Student: The target is the integrase catalytic domain of the Gag-Pro-Pol polyprotein from sheep pulmonary adenomatosis virus.

Target sequence: RGLRPNHLWQTDVTHIPQFGRLKYVHVSIDTFSNFLMASLHTGESTRHCIQHLLFCFSTSGIPQTLKTDNGPGYTSRSFQRFCLSFQIHHKTGIPYNPQGQGIVERAHQRIKHQLLKQKKGNELYSPSPHNALNHALYVLNFLTLDTEGNSAAQRFWGER

Starting binder: DDKAKKFLSKIYDLKKVTIRKTTHKYKDEDKVKFIVTQIKVYDKKTGKEKAGLAFLYDVEENKLSAYFKDKNGVYKVEIDEDGNLKIVPISN

Structure prediction before any mutation:
């Protein structure tokens, strides 16, 4: 949906109960490239949302526009001030628009499916939640190819 | 920070790279809420960024998180009680 890398991100929170206290998975996706960014937190409050985004900014850049749902972590005055301080245009979406709203939801499903495949593929593989997530993101960002043979990472960073 | 430099020396020849450190304080209502420190590694010959470390300090929780980025992706870094850094391994 974005016109270039870091033009438009969608961000949302999903739950993976198997991760226990870290079950809150904050996911951001660059809608141009489908590059996935995710981190684990103990909640979905505004402070957790800001922590996730600061992590994303420090590693991947800052979007011009950030689209979220109307969850309480994203609708607070503190979150609005955060977006303003980074010159980010914050948009909330209507969940019924699958073209603009479904991208991050499909990303949640891809992450969950990849995590399940990792567990089935190696019963001795008992990683921390952070390790499991890192492995899933690596597969989805670098090993999964589009019809032209490019990964999400290649589309996000260019040239690669 | 000596621990970050020691960590990077295990991966990169420090004579062949340039290291840049920046620190940003995120404030809300005139209170510092988070401190983000980035340590970026550049190839001396090309000037291109090769890798980076990022530290996110949550002032109110007194909690430090660390992340490492290279051409392969972004990784959570574990910090032990002595301040030593360890990358959470990625799968091939």
């Amino acid at each position: 949906r974005g016109l270039r890398p870091n033009h438009l991100w969608q961000t949302d929170v999903t739950h993976i109960p198997q991760f226990g206290r870290l079950k809150y998975v904050h996911v951001s996706i660059d809608t141009f490239s489908n590059f996935l960014m995710a981190s684990l937190h103990t909640g979905e409050s505004t402070r957790h949302c800001i922590q996730h985004l600061l992590f994303c900014f420090s590693t991947s850049g800052i979007p011009q526009t950030l689209k979220t749902d109307n969850g309480p972590g994203y609708t607070s005055r503190s979150f609005q001030r955060f977006c303003l301080s980074f010159q980010i245009h914050h948009k909330t979406g209507i969940p019924y628009n699958p073209q603009g709203q479904g991208i991050v939801e499909r990303a949640h499903q891809r992450i969950k499916h990849q995590l399940l495949k990792q567990k089935k593929g190696n019963e001795l593989y008992s990683p921390s939640p952070h390790n499991a997530l890192n492995h899933a993101l690596y597969v989805l960002n670098f090993l999964t190819l589009d019809t032209e043979g490019n990964s999400a990472a290649q589309r996000f960073w260019g040239e690669r | 920070d000596d621990k970050a430099k020691k960590f990077l020396s295990k991966i990169y020849d420090l004579k062949k790279v340039t290291i840049r450190k920046t620190t940003h304080k995120y404030k809300d209502e005139d209170k510092v809420k988070f401190i983000v420190t980035q340590i970026k590694v550049y190839d001396k010959k090309t000037g291109k960024e090769k890798a980076g470390l990022a530290f996110l300090y949550d002032v109110e929780e007194n909690k430090l998180s660390a992340y490492f980025k290279d051409k392969n992706g972004v990784y959570k870094v574990e910090i032990d009680e002595d301040g030593n850094l360890k990358i959470v391994p990625i799968s091939n």

Tutor: All structures and binding effects here are predicted from modelled interfaces, not measured.

Student: What's the predicted binding outcome of L14V with A54F in the binder?

Tutor: A large reduction. In the parent sequence, loop residue Leu14 has no steady contact, and Ala54, on strand 3, grazes the target's Ser58. The variant has no reliable pose, so crowding by phenylalanine is only a guess.

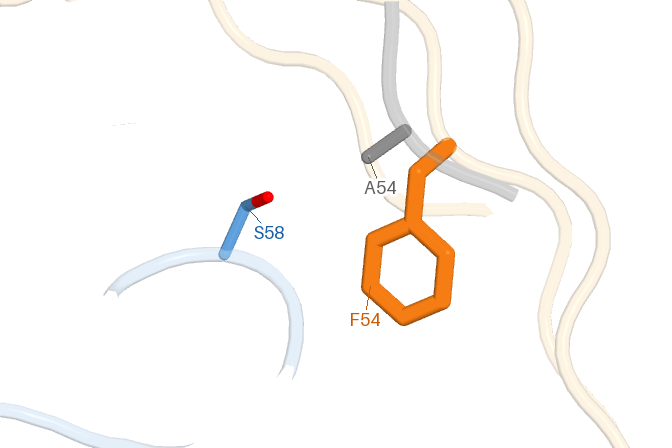
A54F overlaid on the parent's pose near Ser58, with the old side chain gray, the new one orange and target residues blue. Only one of the repeated predictions is pictured each time, with dashes for its possible hydrogen bonds; the text goes by what most predictions agree on, which may be fewer bonds.

Student: Describe the change in predicted affinity from Q38L and P89E.

Tutor: Predicted affinity falls. Gln38, on strand 2, hydrogen-bonds to the backbone of the target's Ser58, which leucine's side chain cannot do. Pro89 only brushes the target's Asn131. The new placement is uncertain, and either substitution could be responsible.

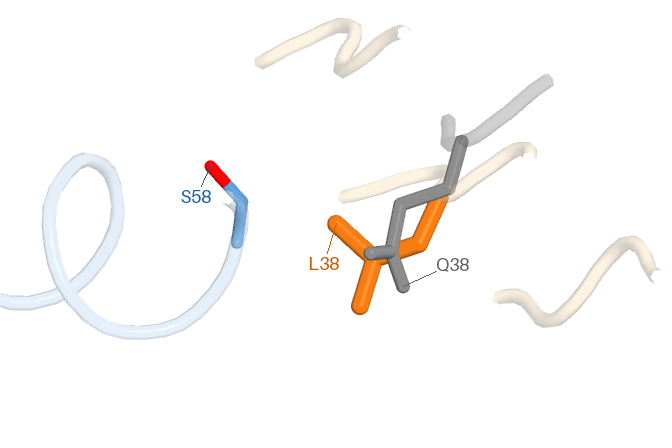
Q38L beside the target's Ser58.

Student: How do D58N and K69R alter the modelled interaction?

Tutor: It is diminished, with no dependable pose. The binder's Asp58 makes a salt bridge to the target's Arg47 and a hydrogen bond to its Gln51; asparagine lacks the charge for that bridge. Arginine may also disturb Lys69's hydrogen bond to the target's Thr59 backbone.

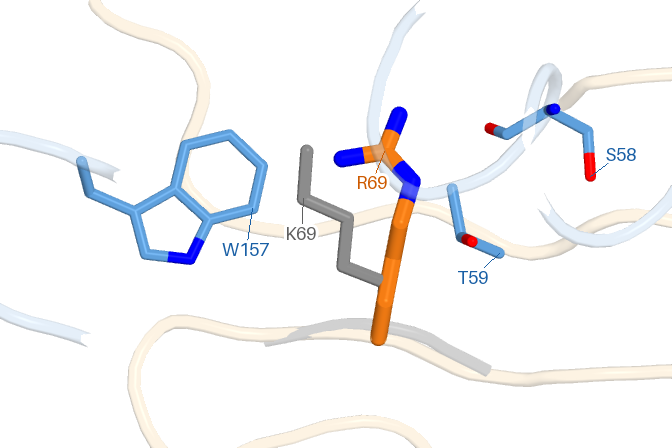
K69R overlaid on the parent's pose, near the target's Ser58, Thr59 and Trp157.

Student: What's the predicted outcome of F34M with Y67W?

Tutor: A reduction. Phe34, on strand 2, lies against the target's helical Ile50, Gln51 and Leu54, while Tyr67, on strand 4, meets its Phe55. Flexible methionine or bulkier tryptophan may fit less well, though the variant's position is unresolved.

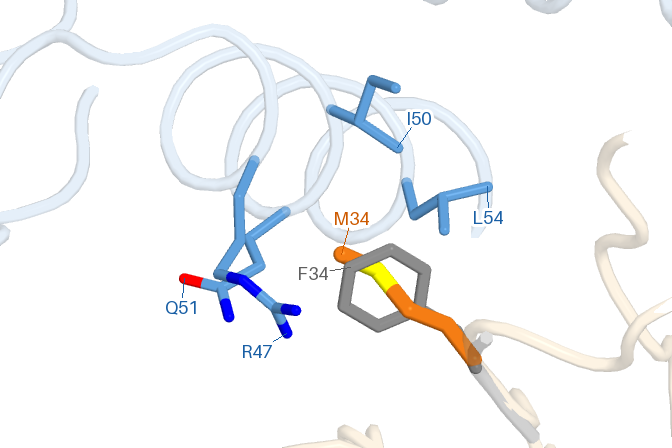
F34M with the target's Arg47, Ile50, Gln51 and Leu54.

Student: How does predicted affinity change with A54E and V88I?

Tutor: It falls, and no trustworthy pose emerges. Glutamate at binder position 54 would bring a charge near the target's greasy Leu54 and Phe55, which is plausibly costly. Isoleucine also enlarges Val88, a loop residue resting on the target's Asn131.

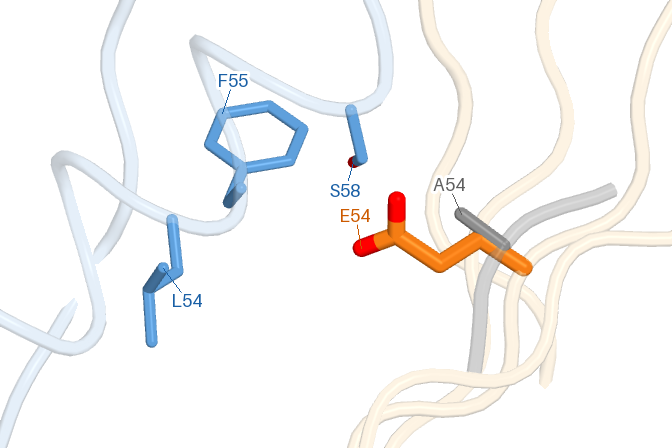
A54E overlaid on the parent's pose, near the target's Leu54, Phe55 and Ser58.

Student: State how E60S and K71Y alter the modelled interaction.

Tutor: It is diminished. These loop residues, Glu60 and Lys71, only skim the target's Arg47 and Phe142 respectively. Such faint contacts explain little, and the variant cannot be placed with confidence.

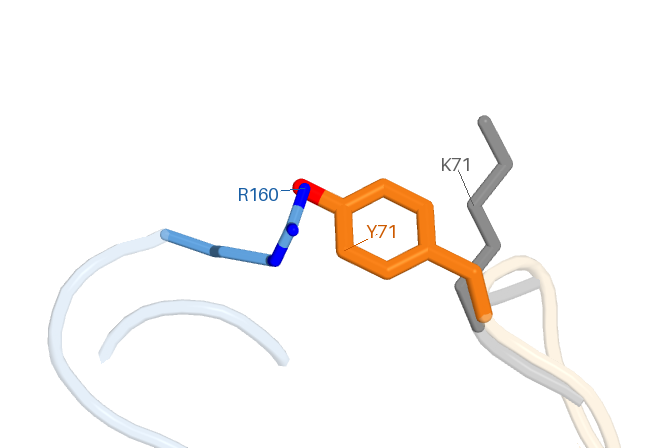
K71Y overlaid on the parent's pose, with the target's Arg160.

Student: What's the predicted outcome of Y26K with L56A?

Tutor: A large reduction. Tyr26, on strand 1, nestles against the target's Ile50, Phe82 and Phe86; Leu56, on strand 3, covers its Gln51 and Leu54. Swapping a ring for a charge and shortening leucine probably sacrifices hydrophobic packing, though no clear pose confirms it.

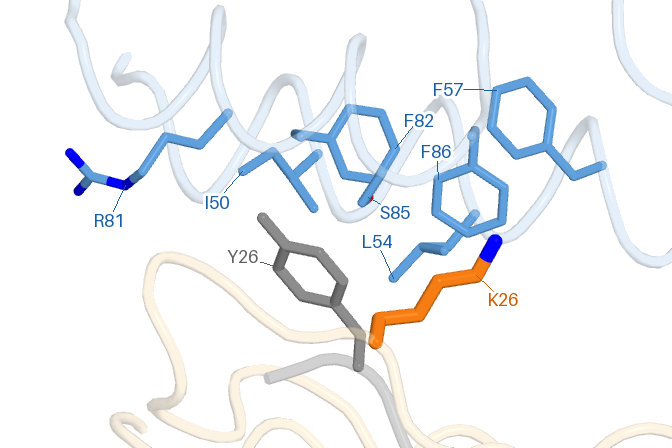
Y26K overlaid on the parent's pose, near the target's Ile50, Phe82 and Phe86.

Student: Describe the change in predicted affinity from V74T and V88N.

Tutor: It holds about steady. On strand 5, Thr74 keeps valine's contact with the target's Phe55 but loses Thr59. Asn88 still rests on the target's Asn131. Both positions seem to tolerate small polar side chains, but the parent sequence stays.

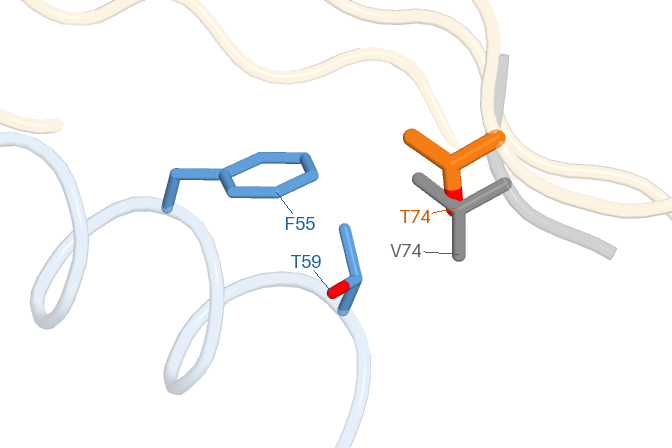
V74T beside the target's Phe55 and Thr59.

Student: How do Y67K and I90Y alter the modelled interaction?

Tutor: It is greatly diminished, leaving the pose in doubt. Lysine removes the ring that Tyr67 sets against the target's Phe55, and tyrosine adds bulk where the loop's Ile90 meets the target's Tyr138. Either could hurt.

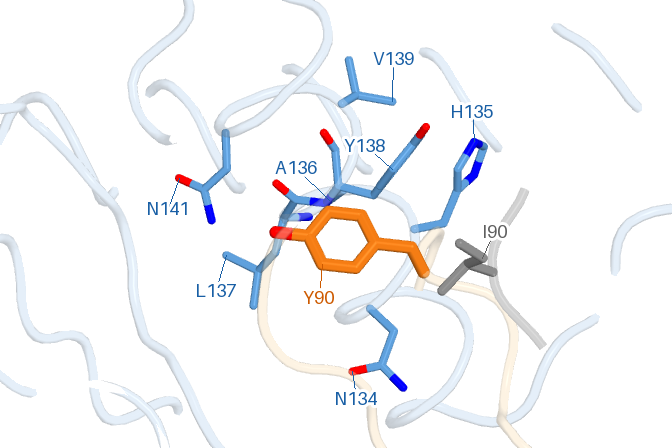
I90Y overlaid on the parent's pose, near the target's Asn134, Tyr138 and Asn141.

Student: What's the predicted outcome of D28Q with E61V?

Tutor: A reduction, without a credible pose. Asp28, on strand 1, hydrogen-bonds to the target's Ser78 and forms a salt bridge with its Arg81. The binder's Glu61 grazes the target's Arg47. Removing two negative charges near arginines probably costs attraction.

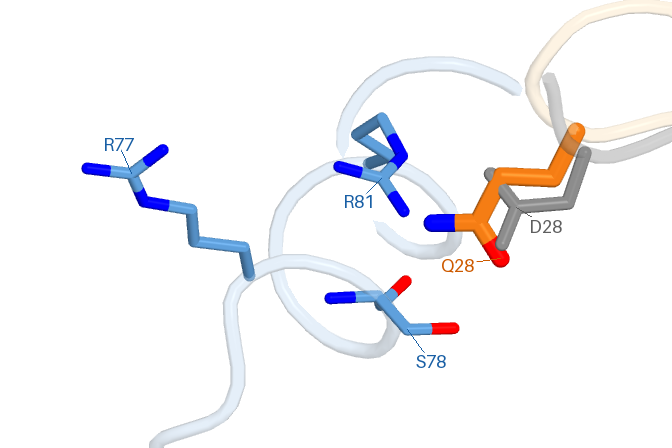
D28Q overlaid on the parent's pose, near the target's Arg77, Ser78 and Arg81.

Student: How does predicted affinity change with A54L and S65N?

Tutor: It rises sharply, and this becomes the parent sequence. Where alanine only grazed the target's Ser58, leucine packs against both Ser58 and Phe55, plausibly filling a hydrophobic gap. Position 65, on strand 4, goes from no steady contact to brushing the target's Gln51. The binder's Phe34 also gains contact with the target's Arg47, and Glu61 forms a salt bridge to it. Leucine is the likelier contributor, but is not tested alone.

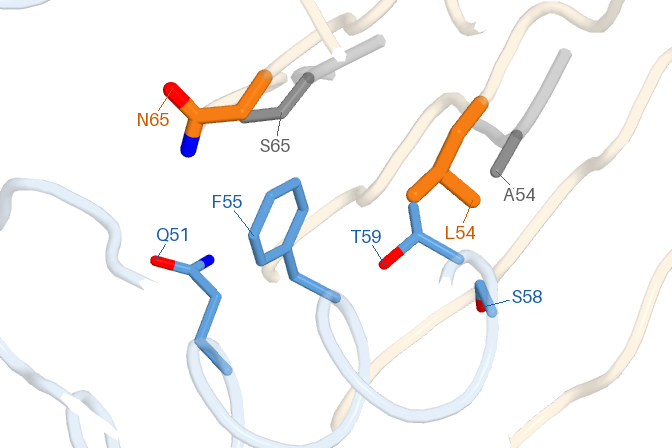
A54L and S65N with the target's Gln51, Phe55, Ser58 and Thr59.

Student: State how Y67R and K76R alter the modelled interaction.

Tutor: It is greatly diminished. Arg67 still touches the target's Phe55, and Arg76, like lysine before it, touches the target's His130. However, the binder's Val74 loses Phe55. Every trial replacing Tyr67 fares worse, suggesting its ring suits this spot, though each includes a second substitution.

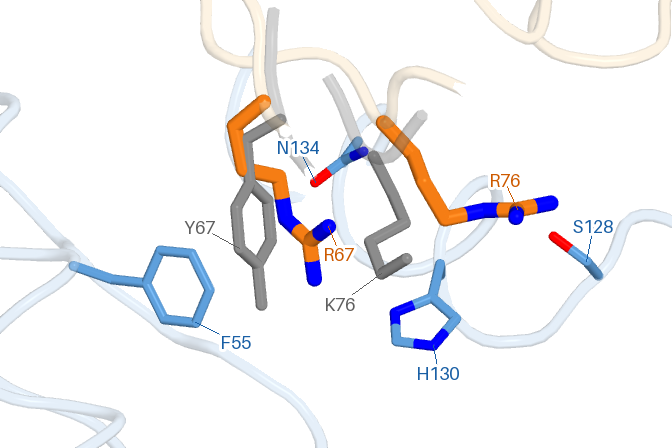
K76R and Y67R with the target's Phe55, Ser128, His130 and Asn134.

Student: What's the predicted outcome of K69Y with P89G?

Tutor: An improvement, and both carry forward. On strand 4, Tyr69 trades lysine's hydrogen bond to the target's Thr59 backbone for packing against that residue. Gly89 makes a backbone hydrogen bond to the target's Asn131, which proline barely reached. Glycine's flexibility may let the loop settle, but the credit cannot be divided.

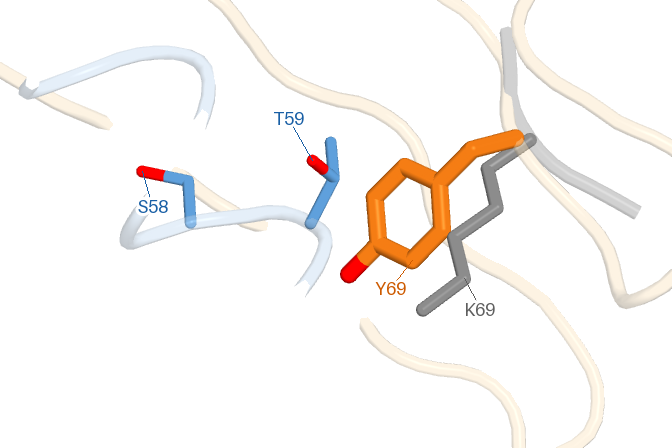
K69Y beside the target's Ser58 and Thr59.

Student: Describe the change in predicted affinity from L54F and N72G.

Tutor: It falls sharply. The binder's Phe54 keeps the target's Phe55 and Ser58 and adds the target's Leu54, but the binder's Leu56 shifts from Phe55 to Gln51. The ring may displace its neighbour. Gly72, like asparagine, only skims the target's Tyr138, though it could loosen its loop.

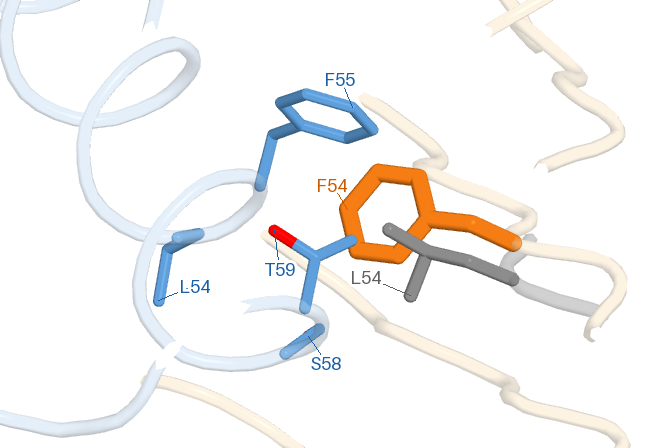
L54F with the target's Leu54, Phe55, Ser58 and Thr59.

Student: How do L54W and V74T alter the modelled interaction?

Tutor: It is diminished. Tryptophan adds contact with the target's Leu54 and a hydrogen bond to its Ser58, yet the binder's Leu56 again leaves Phe55, now meeting the target's Gln51 and Leu54. Thr74 preserves valine's packing on Phe55 and backbone hydrogen bond to the target's Asn134. Since V74T seemed tolerated earlier, tryptophan is the likelier cause: extra contacts need not mean a better fit.

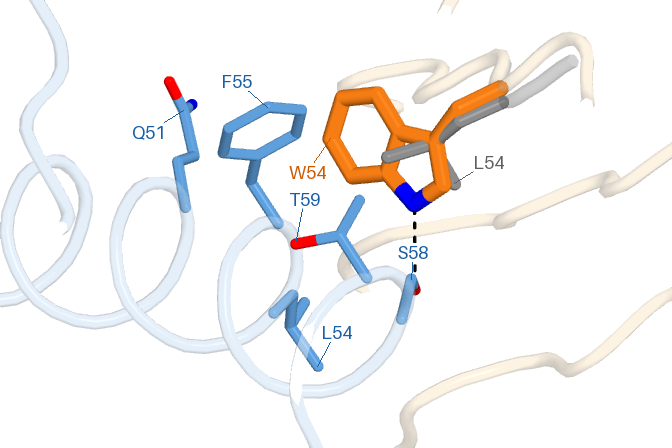
L54W with the target's Gln51, Leu54, Phe55, Ser58 and Thr59.

Student: What's the predicted outcome of E49Q with K71E?

Tutor: An improvement, and both are kept. Loop position 49 has no steady contact before or after, and position 71 still only grazes the target's Phe142. The binder's Gln38 even loses its hydrogen bond to the target's Ser58. The contacts don't explain this gain.

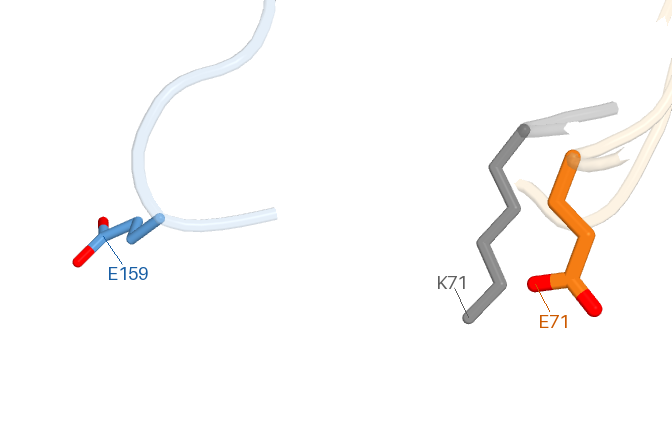
K71E with the target's Glu159.

Student: Which design is best overall?

Tutor: That last one, carrying E49Q, A54L, S65N, K69Y, K71E and P89G. It has a confidently modelled interface and is predicted to bind far better than the start.

Final binder: DDKAKKFLSKIYDLKKVTIRKTTHKYKDEDKVKFIVTQIKVYDKKTGKQKAGLLFLYDVEENKLNAYFYDENGVYKVEIDEDGNLKIVGISN

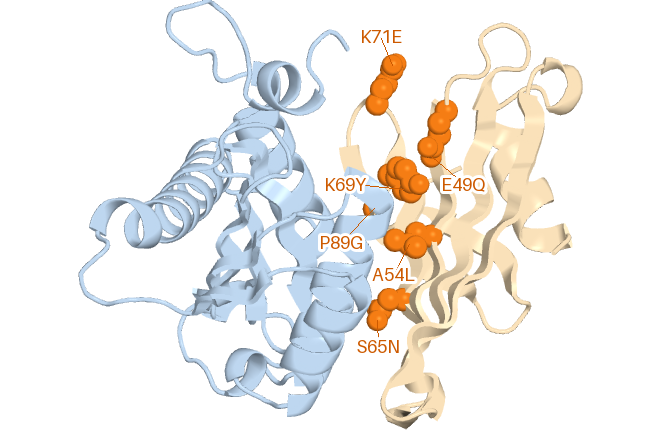
The final complex, with the target pale blue, the binder pale orange and side chains that differ from the start as orange spheres.

Student: What does this target want from a binder?

Tutor: The predictions favor a sheet with hydrophobic side chains covering the target's helical Ile50, Leu54, Phe55, Phe82 and Phe86. In the binder, that means aromatic Tyr26, Phe34 and Tyr67 alongside aliphatic Val36, Leu54 and Leu56, with valine or threonine at 74. Tyr69 against the target's Thr59 and a flexible Gly89 are favored as a pair.

Around this core, they favor acidic binder residues: Asp28 and Glu29 facing the target's Arg81, and Asp58, Glu60 and Glu61 facing its Arg47.

They disfavor removing those charges, putting charges at binder positions 26, 54 or 67, and placing an aromatic ring at 54, where mid-sized leucine appears to fit best. Because every trial pairs two substitutions, these individual preferences remain inferences.